# Fitting a nanobody to a bacterial DUF3574 protein

The site on this bacterial DUF3574 domain-containing protein poses a problem of mixed chemistry. Aromatic and aliphatic side chains lie among charged and polar ones, spread over helices, strands and loops. A binder has to cover the greasy surfaces without leaving the polar groups beside them short of partners.

Target sequence: MATRPNAIKATLFFPLFDNDGNPFDQETWRWWQREMKRLDVDFSELGLAGGAWRGQKDRCRWIMTVIREEKLTEIREFLREARTRFGQTVMYLDYHPVFLDLVK

Starting nanobody (VHH): EVQLVESGGGLVQPGGSLRLSCTTSTSLSSLDYVGWYRQAPGKQRELVASISSYGSTDYADSMKGRFTISRDNARNTVFLEMNNLTTEDTAVYYCNALRFPGVLDYEVYWGQGTQVTVSS

Modelled complex:
Amino acid sequence: MATRPNAIKATLFFPLFDNDGNPFDQETWRWWQREMKRLDVDFSELGLAGGAWRGQKDRCRWIMTVIREEKLTEIREFLREARTRFGQTVMYLDYHPVFLDLVK
Amino acid sequence: EVQLVESGGGLVQPGGSLRLSCTTSTSLSSLDYVGWYRQAPGKQRELVASISSYGSTDYADSMKGRFTISRDNARNTVFLEMNNLTTEDTAVYYCNALRFPGVLDYEVYWGQGTQVTVSS
């Protein structure tokens, strides 16, 4: 008998620096903090992630969360606004189903 | 609040060297990144070099080989060694610090800047 996934594990990246290498101002990060808290899910910050795109180094905050599927819509809406606030062409979201077991 | 105080700027001839210092009002080990940025008249501020609390460094491509960033935790100071300077290096140099004190936190600090002028 097949078992099925019961949660979604999602990964988000948020840049530390704009496309010119300048850090974002405090008001941008305050907006980000308010929105992350408004989503009302447990986020884990896994540290800073580096990546290279054609010789550029991206420094990003690496965020993971395990959520119910319906939260994806709220996360996408938040990321659409974040794209504008962080001056990015796109914002990263990947996710996959997982079997969540909270062992007693 | 973290305060950043730059020093070591000044007038230097082409080919010369300078060392800039950024002294922090808090323990340097509590700052996740400290970096040097510069702004020449009529230009946007640009990264020169940054160093993380773990010692990882990043340099703008045009600075590689000429500039070295380093940290001295005992003196709460980050240094920028600048060698083989040209007139294109004339700018105000700013110290910046980033601090992540908790999950989802973010703090940004800037110094007032120090002028570097390279001229004959």

The structures are predictions, and every change in binding is a computer model's estimate from those predicted interfaces, never a measurement. Residues are numbered sequentially along each chain, without an antibody numbering scheme. Each mutant is compared with the parent sequence, meaning the best design so far, and all substitutions are in the nanobody.

## 1. T57N

With T57N, computed binding stays about level. T57 in CDR2 only grazes target R59, and asparagine makes no lasting contact. Elsewhere, nanobody Y54 gains packing on target L48, while nanobody D105 loses its hydrogen bond to target Q33. Swapping small polar residues at this edge appears to matter little, and the parent sequence stays.

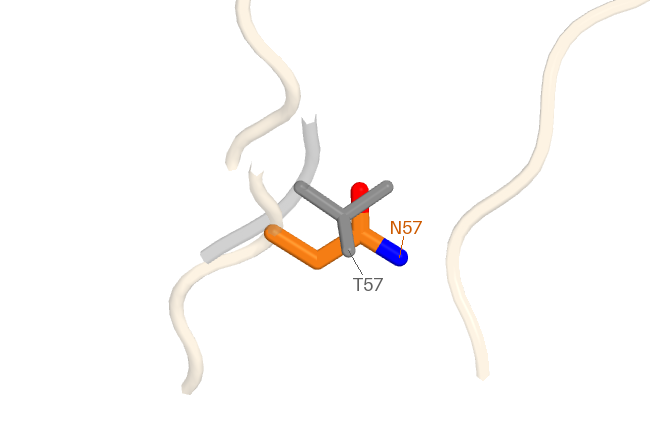
T57N, with no target residue near enough to draw; close-ups show the old side chain in gray, the new in orange and target residues in blue. Only one of the repeated predictions is pictured each time, with dashes for its possible hydrogen bonds; a bond that most other predictions lack is treated as absent in the text.

## 2. N96F and V103R

Computed binding goes down when N96F and V103R are combined. In the parent sequence, these CDR3 residues are peripheral: N96 brushes target P23, and V103 brushes target F43 and E45. The mutant has no reliable predicted pose. Either larger side chain might crowd the loop, but their effects cannot be separated. Both are dropped.

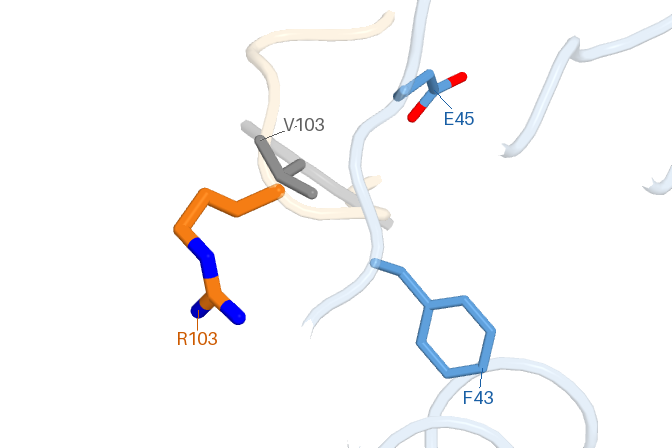
V103R beside target F43 and E45.

## 3. Y33R and L104M

Y33R with L104M sends computed binding down, and the model cannot place the mutant confidently. Y33 in CDR1 originally packs against target L48 and R59, so arginine could bring like charges together. L104 in CDR3 rests on target W32 and M36, a greasy surface that methionine should suit in principle. Neither substitution is isolated or kept.

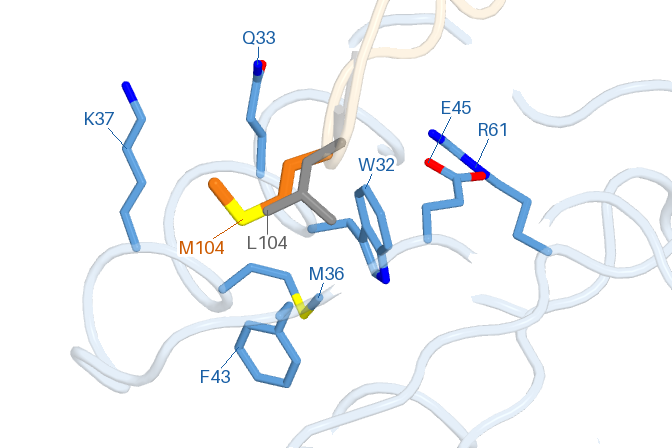
L104M among target W32, Q33, M36 and E45.

## 4. Y106R

Y106R lowers computed binding. The CDR3 tyrosine packs on and hydrogen-bonds to target W29, while its backbone bonds to target Q26. With arginine, the pose becomes uncertain. A flexible, charged chain is probably a poor replacement for a ring against tryptophan, and Y106 stays.

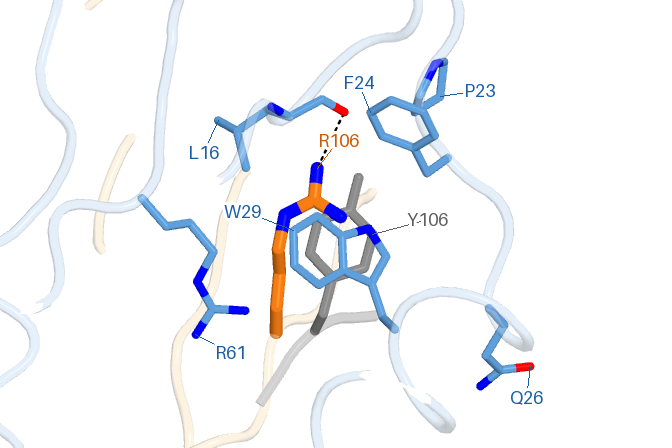
Y106R near target F24, Q26 and W29.

## 5. L104D and D105S

Together, L104D and D105S bring computed binding down and leave no dependable pose. Aspartate puts a negative charge where leucine covered target W32 and M36, close to target E45. Serine removes the carboxylate that hydrogen-bonded to target Q33. Either change could contribute, and both are discarded.

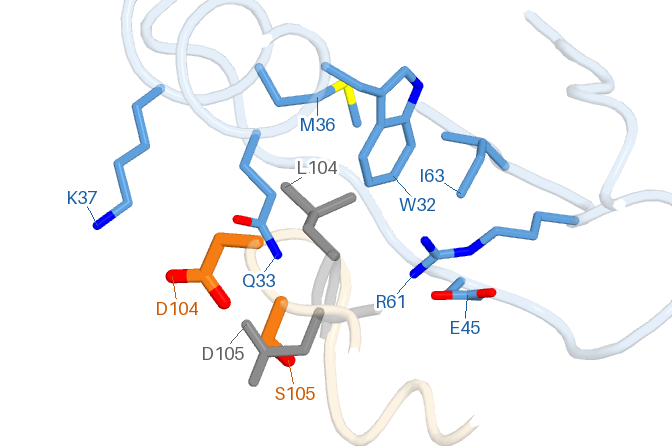
L104D and D105S near target W32, Q33, M36, E45 and R61.

## 6. L104Q

Computed binding also goes down with L104Q alone. Leucine packs on target W32 and M36, with backbone hydrogen bonds to target Q33 and E45, whereas the glutamine mutant cannot be positioned with confidence. Since glutamine is uncharged, the result suggests that polarity itself suits this patch badly. Leucine remains.

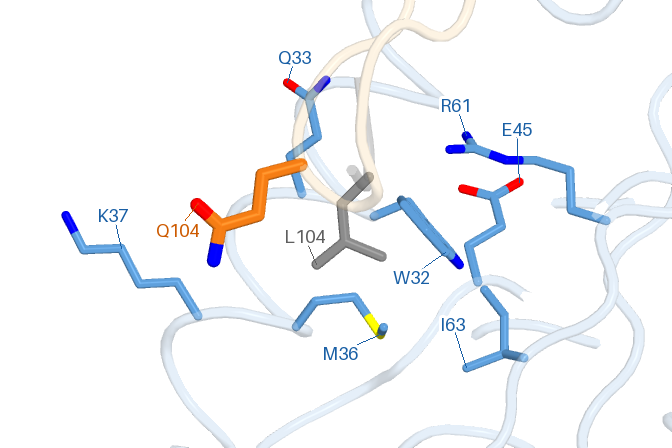
L104Q with target W32, Q33, M36 and E45.

## 7. G102R

G102R takes computed binding down. This CDR3 glycine makes only glancing contact with target R61, and the mutant yields no trustworthy pose to explain the loss. Arginine might repel R61, or the loop might need backbone angles that glycine adopts more easily. The substitution is set aside.

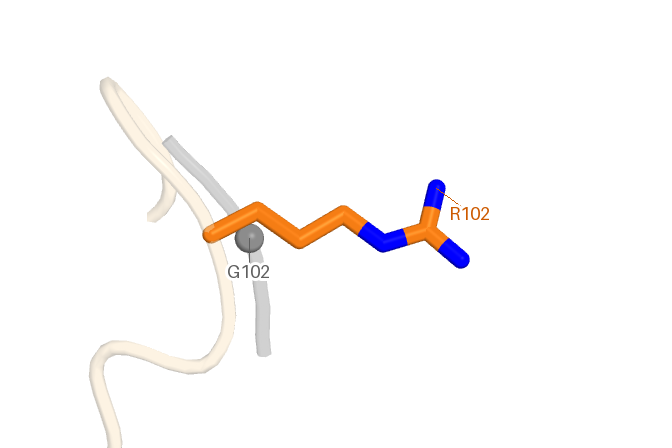
G102R, with no target residue close enough to appear.

## 8. N96L and L104M

N96L plus L104M leaves computed binding essentially unchanged. L96 packs on target P23, which asparagine hardly reached. M104 still covers target W32 and M36 and keeps the backbone bond to target Q33, though not to E45. Methionine thus seems tolerable, which makes Y33R the likelier culprit in mutant 3. The parent sequence is retained.

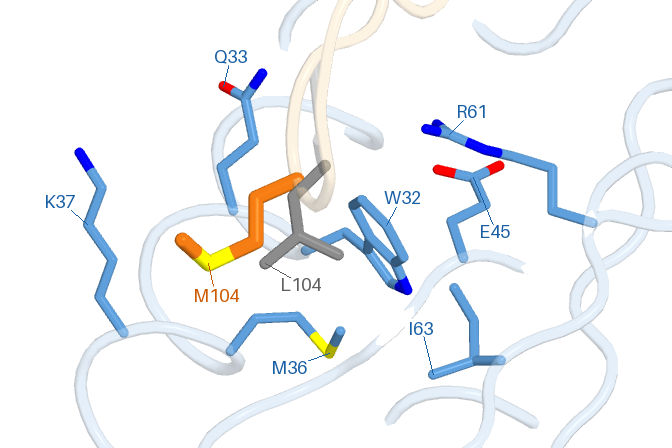
L104M against target W32, Q33 and M36.

## 9. D105Y and Y106F

Computed binding falls with D105Y and Y106F, and the pose is unresolved. The pair removes both the carboxylate that bonded to target Q33 and the hydroxyl available to target W29. Phenylalanine keeps a ring, so either the lost polar groups or the added bulk at position 105 may be responsible. Neither substitution is adopted.

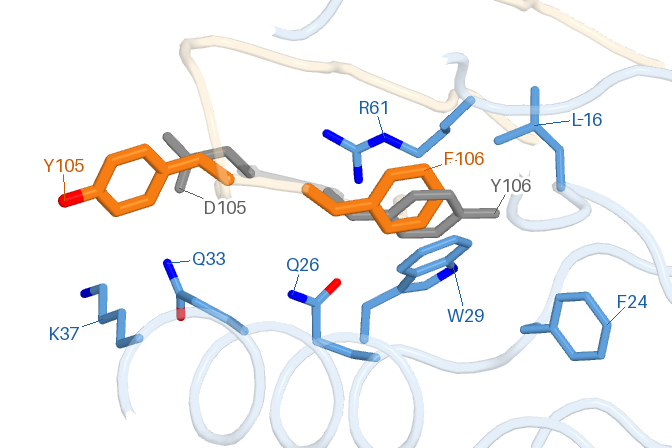
Y106F and D105Y near target Q26, W29, Q33 and R61.

## 10. D105Y and V108L

Pairing D105Y with V108L holds computed binding about steady. Y105 keeps the backbone bond to target R61 but loses the bond to Q33. L108 in CDR3 retains valine's backbone bond to target Q26 and adds packing on target P23 and D25. This casts suspicion on Y106F in mutant 9, although L108 could be masking a cost of Y105. The parent sequence stands.

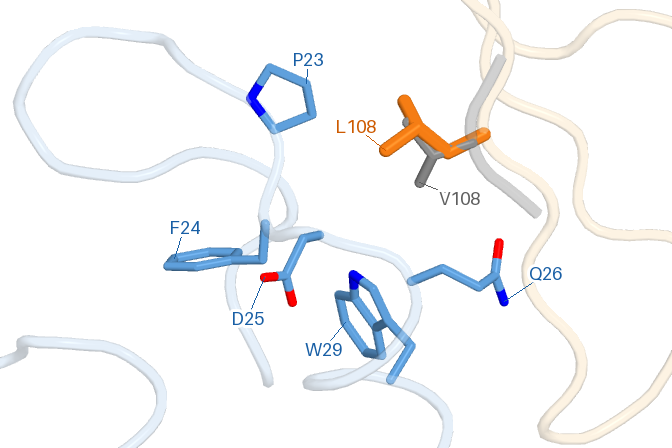
V108L alongside target P23, D25 and Q26.

## 11. F100L and V108L

Computed binding goes up sharply with F100L and V108L. In CDR3, F100 packed on target L16 and R61, while L100 packs on target L16 and L48. L108 trades the backbone bond to target Q26 for packing on P23, and nanobody D105 loses its bond to target Q33.

Closer hydrophobic fit plausibly outweighs the lost hydrogen bonds, but neither leucine is tested alone, so the credit belongs to the pair. This mutant becomes the parent sequence.

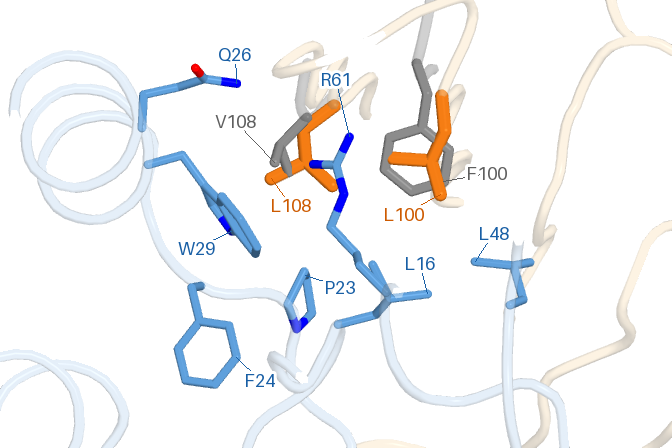
F100L and V108L with target L16, P23, L48 and R61.

## 12. Y33V

Y33V raises computed binding. In the current parent sequence, tyrosine touches target L16, F17, L48 and R59; valine keeps only F17 and R59. In CDR2, however, S50 gains a backbone hydrogen bond to target R59, and S52 packs on and bonds to target D58. The nanobody's own D58 loses its salt bridge to target R59. The smaller side chain may let CDR2 settle closer, and V33 is carried forward.

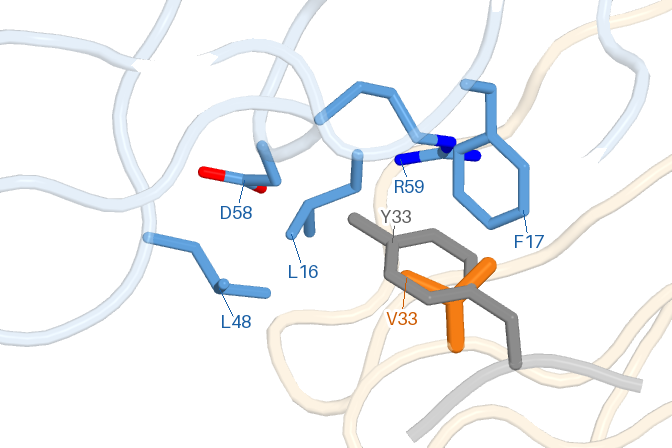
Y33V near target L16, F17, L48, D58 and R59.

## 13. L108F

With L108F, computed binding goes down steeply. Phenylalanine packs on target Q26 instead of P23. Farther away, nanobody S52 loses its contacts with target D58, and nanobody G102 loses its backbone bond to target R61. The ring may be too bulky for leucine's place, shifting the whole nanobody. L108 is kept.

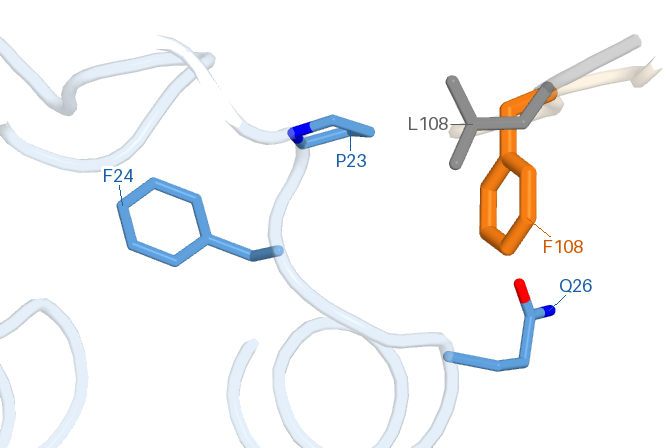
L108F beside target P23, F24 and Q26.

## 14. D105Y

On its own, D105Y drives computed binding far down. Both residues make the backbone bond to target R61, so local contacts do not explain the loss. Elsewhere, nanobody V33 and S50 lose contacts with target R59, and nanobody Y54 leaves target L48. Since Y105 was tolerated in mutant 10, its cost seems to depend on the surrounding sequence. Aspartate stays.

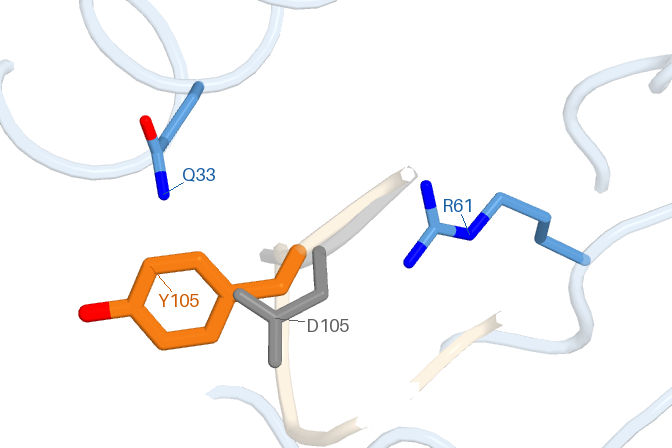
D105Y with target Q33 and R61.

## 15. S53I and D58L

S53I and D58L together move computed binding up. In CDR2, isoleucine at 53 skims target L48 just as serine did. Nanobody D58, by now hardly touching target R59, gives way to a leucine that packs on target Q56 and R59. The carbon-rich stems of polar residues can support such packing. That makes L58 the more visible contributor, though it is not isolated, and both substitutions join the parent sequence.

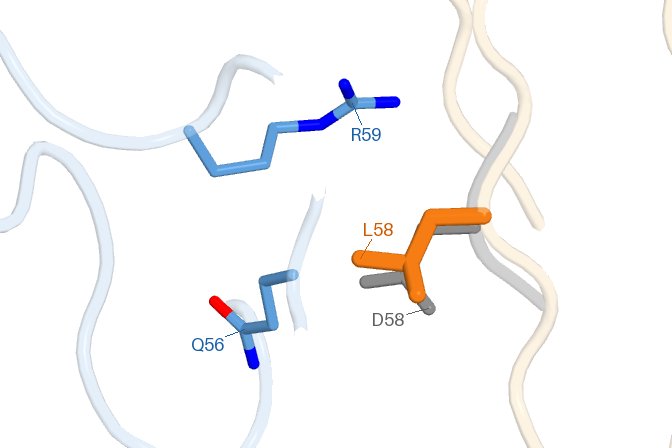
Nanobody D58L beside target Q56 and R59.

## 16. L98I

Computed binding goes up with L98I. Both isomers pack on target L16 and F17 from CDR3. Nearby, nanobody L104 gains a backbone bond to target E45, while nanobody G102 and V103 lose theirs to target R61, and V103 stops packing on E45. Branching closer to the backbone may reshape the loop, though the contacts do not clearly explain the gain. I98 is kept.

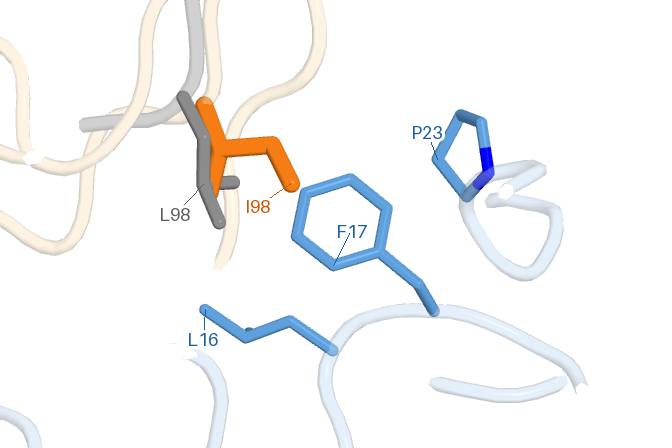
L98I with target L16, F17 and P23.

## The resulting design

The best design carries Y33V, S53I, D58L, L98I, F100L and V108L. Its computed binding is far above that of the starting nanobody, and its interface is predicted with confidence.

Final sequence: EVQLVESGGGLVQPGGSLRLSCTTSTSLSSLDVVGWYRQAPGKQRELVASISIYGSTLYADSMKGRFTISRDNARNTVFLEMNNLTTEDTAVYYCNAIRLPGVLDYELYWGQGTQVTVSS

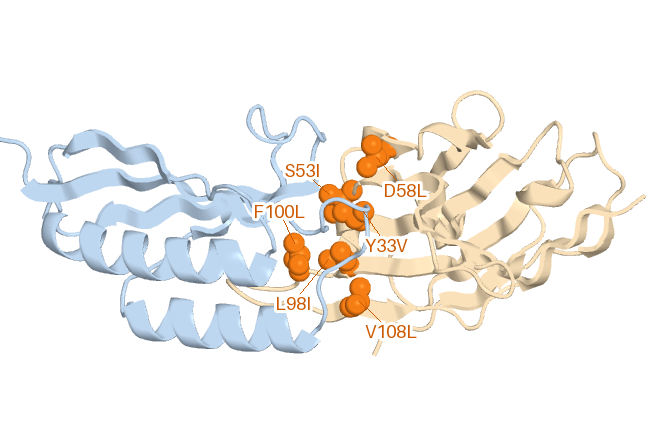
The whole final complex, with the target in pale blue, the nanobody in pale orange and side chains that differ from the start as orange spheres.

## What this target wants from a binder

The predictions favor medium-sized aliphatic side chains on the hydrophobic patches. Nanobody I98 and L100 cover target L16, with I98 and the compact V33 meeting target F17. Nanobody L108 joins framework Y37 and W110 around target P23. Position 104 appears to need a nonpolar residue, leucine or possibly methionine, against target W32 and M36, and tyrosine is favored at 106 beside target Q26 and W29.

Polar contacts frame this packing. In CDR2, S50, S52 and S56 hydrogen-bond along the target's K57 to R59 stretch, while L58 packs on target Q56. The backbones of nanobody L104 and D105 engage target Q33, E45 and R61.

The predictions argue against polar residues at nanobody position 104, arginine at 102 or 106, phenylalanine at 108 and, in the improved design, tyrosine at 105. Arginine at 33 or 103 is suspect, though tested only in pairs. Overall, they favor side chains that fit closely over ones that simply add bulk or charge.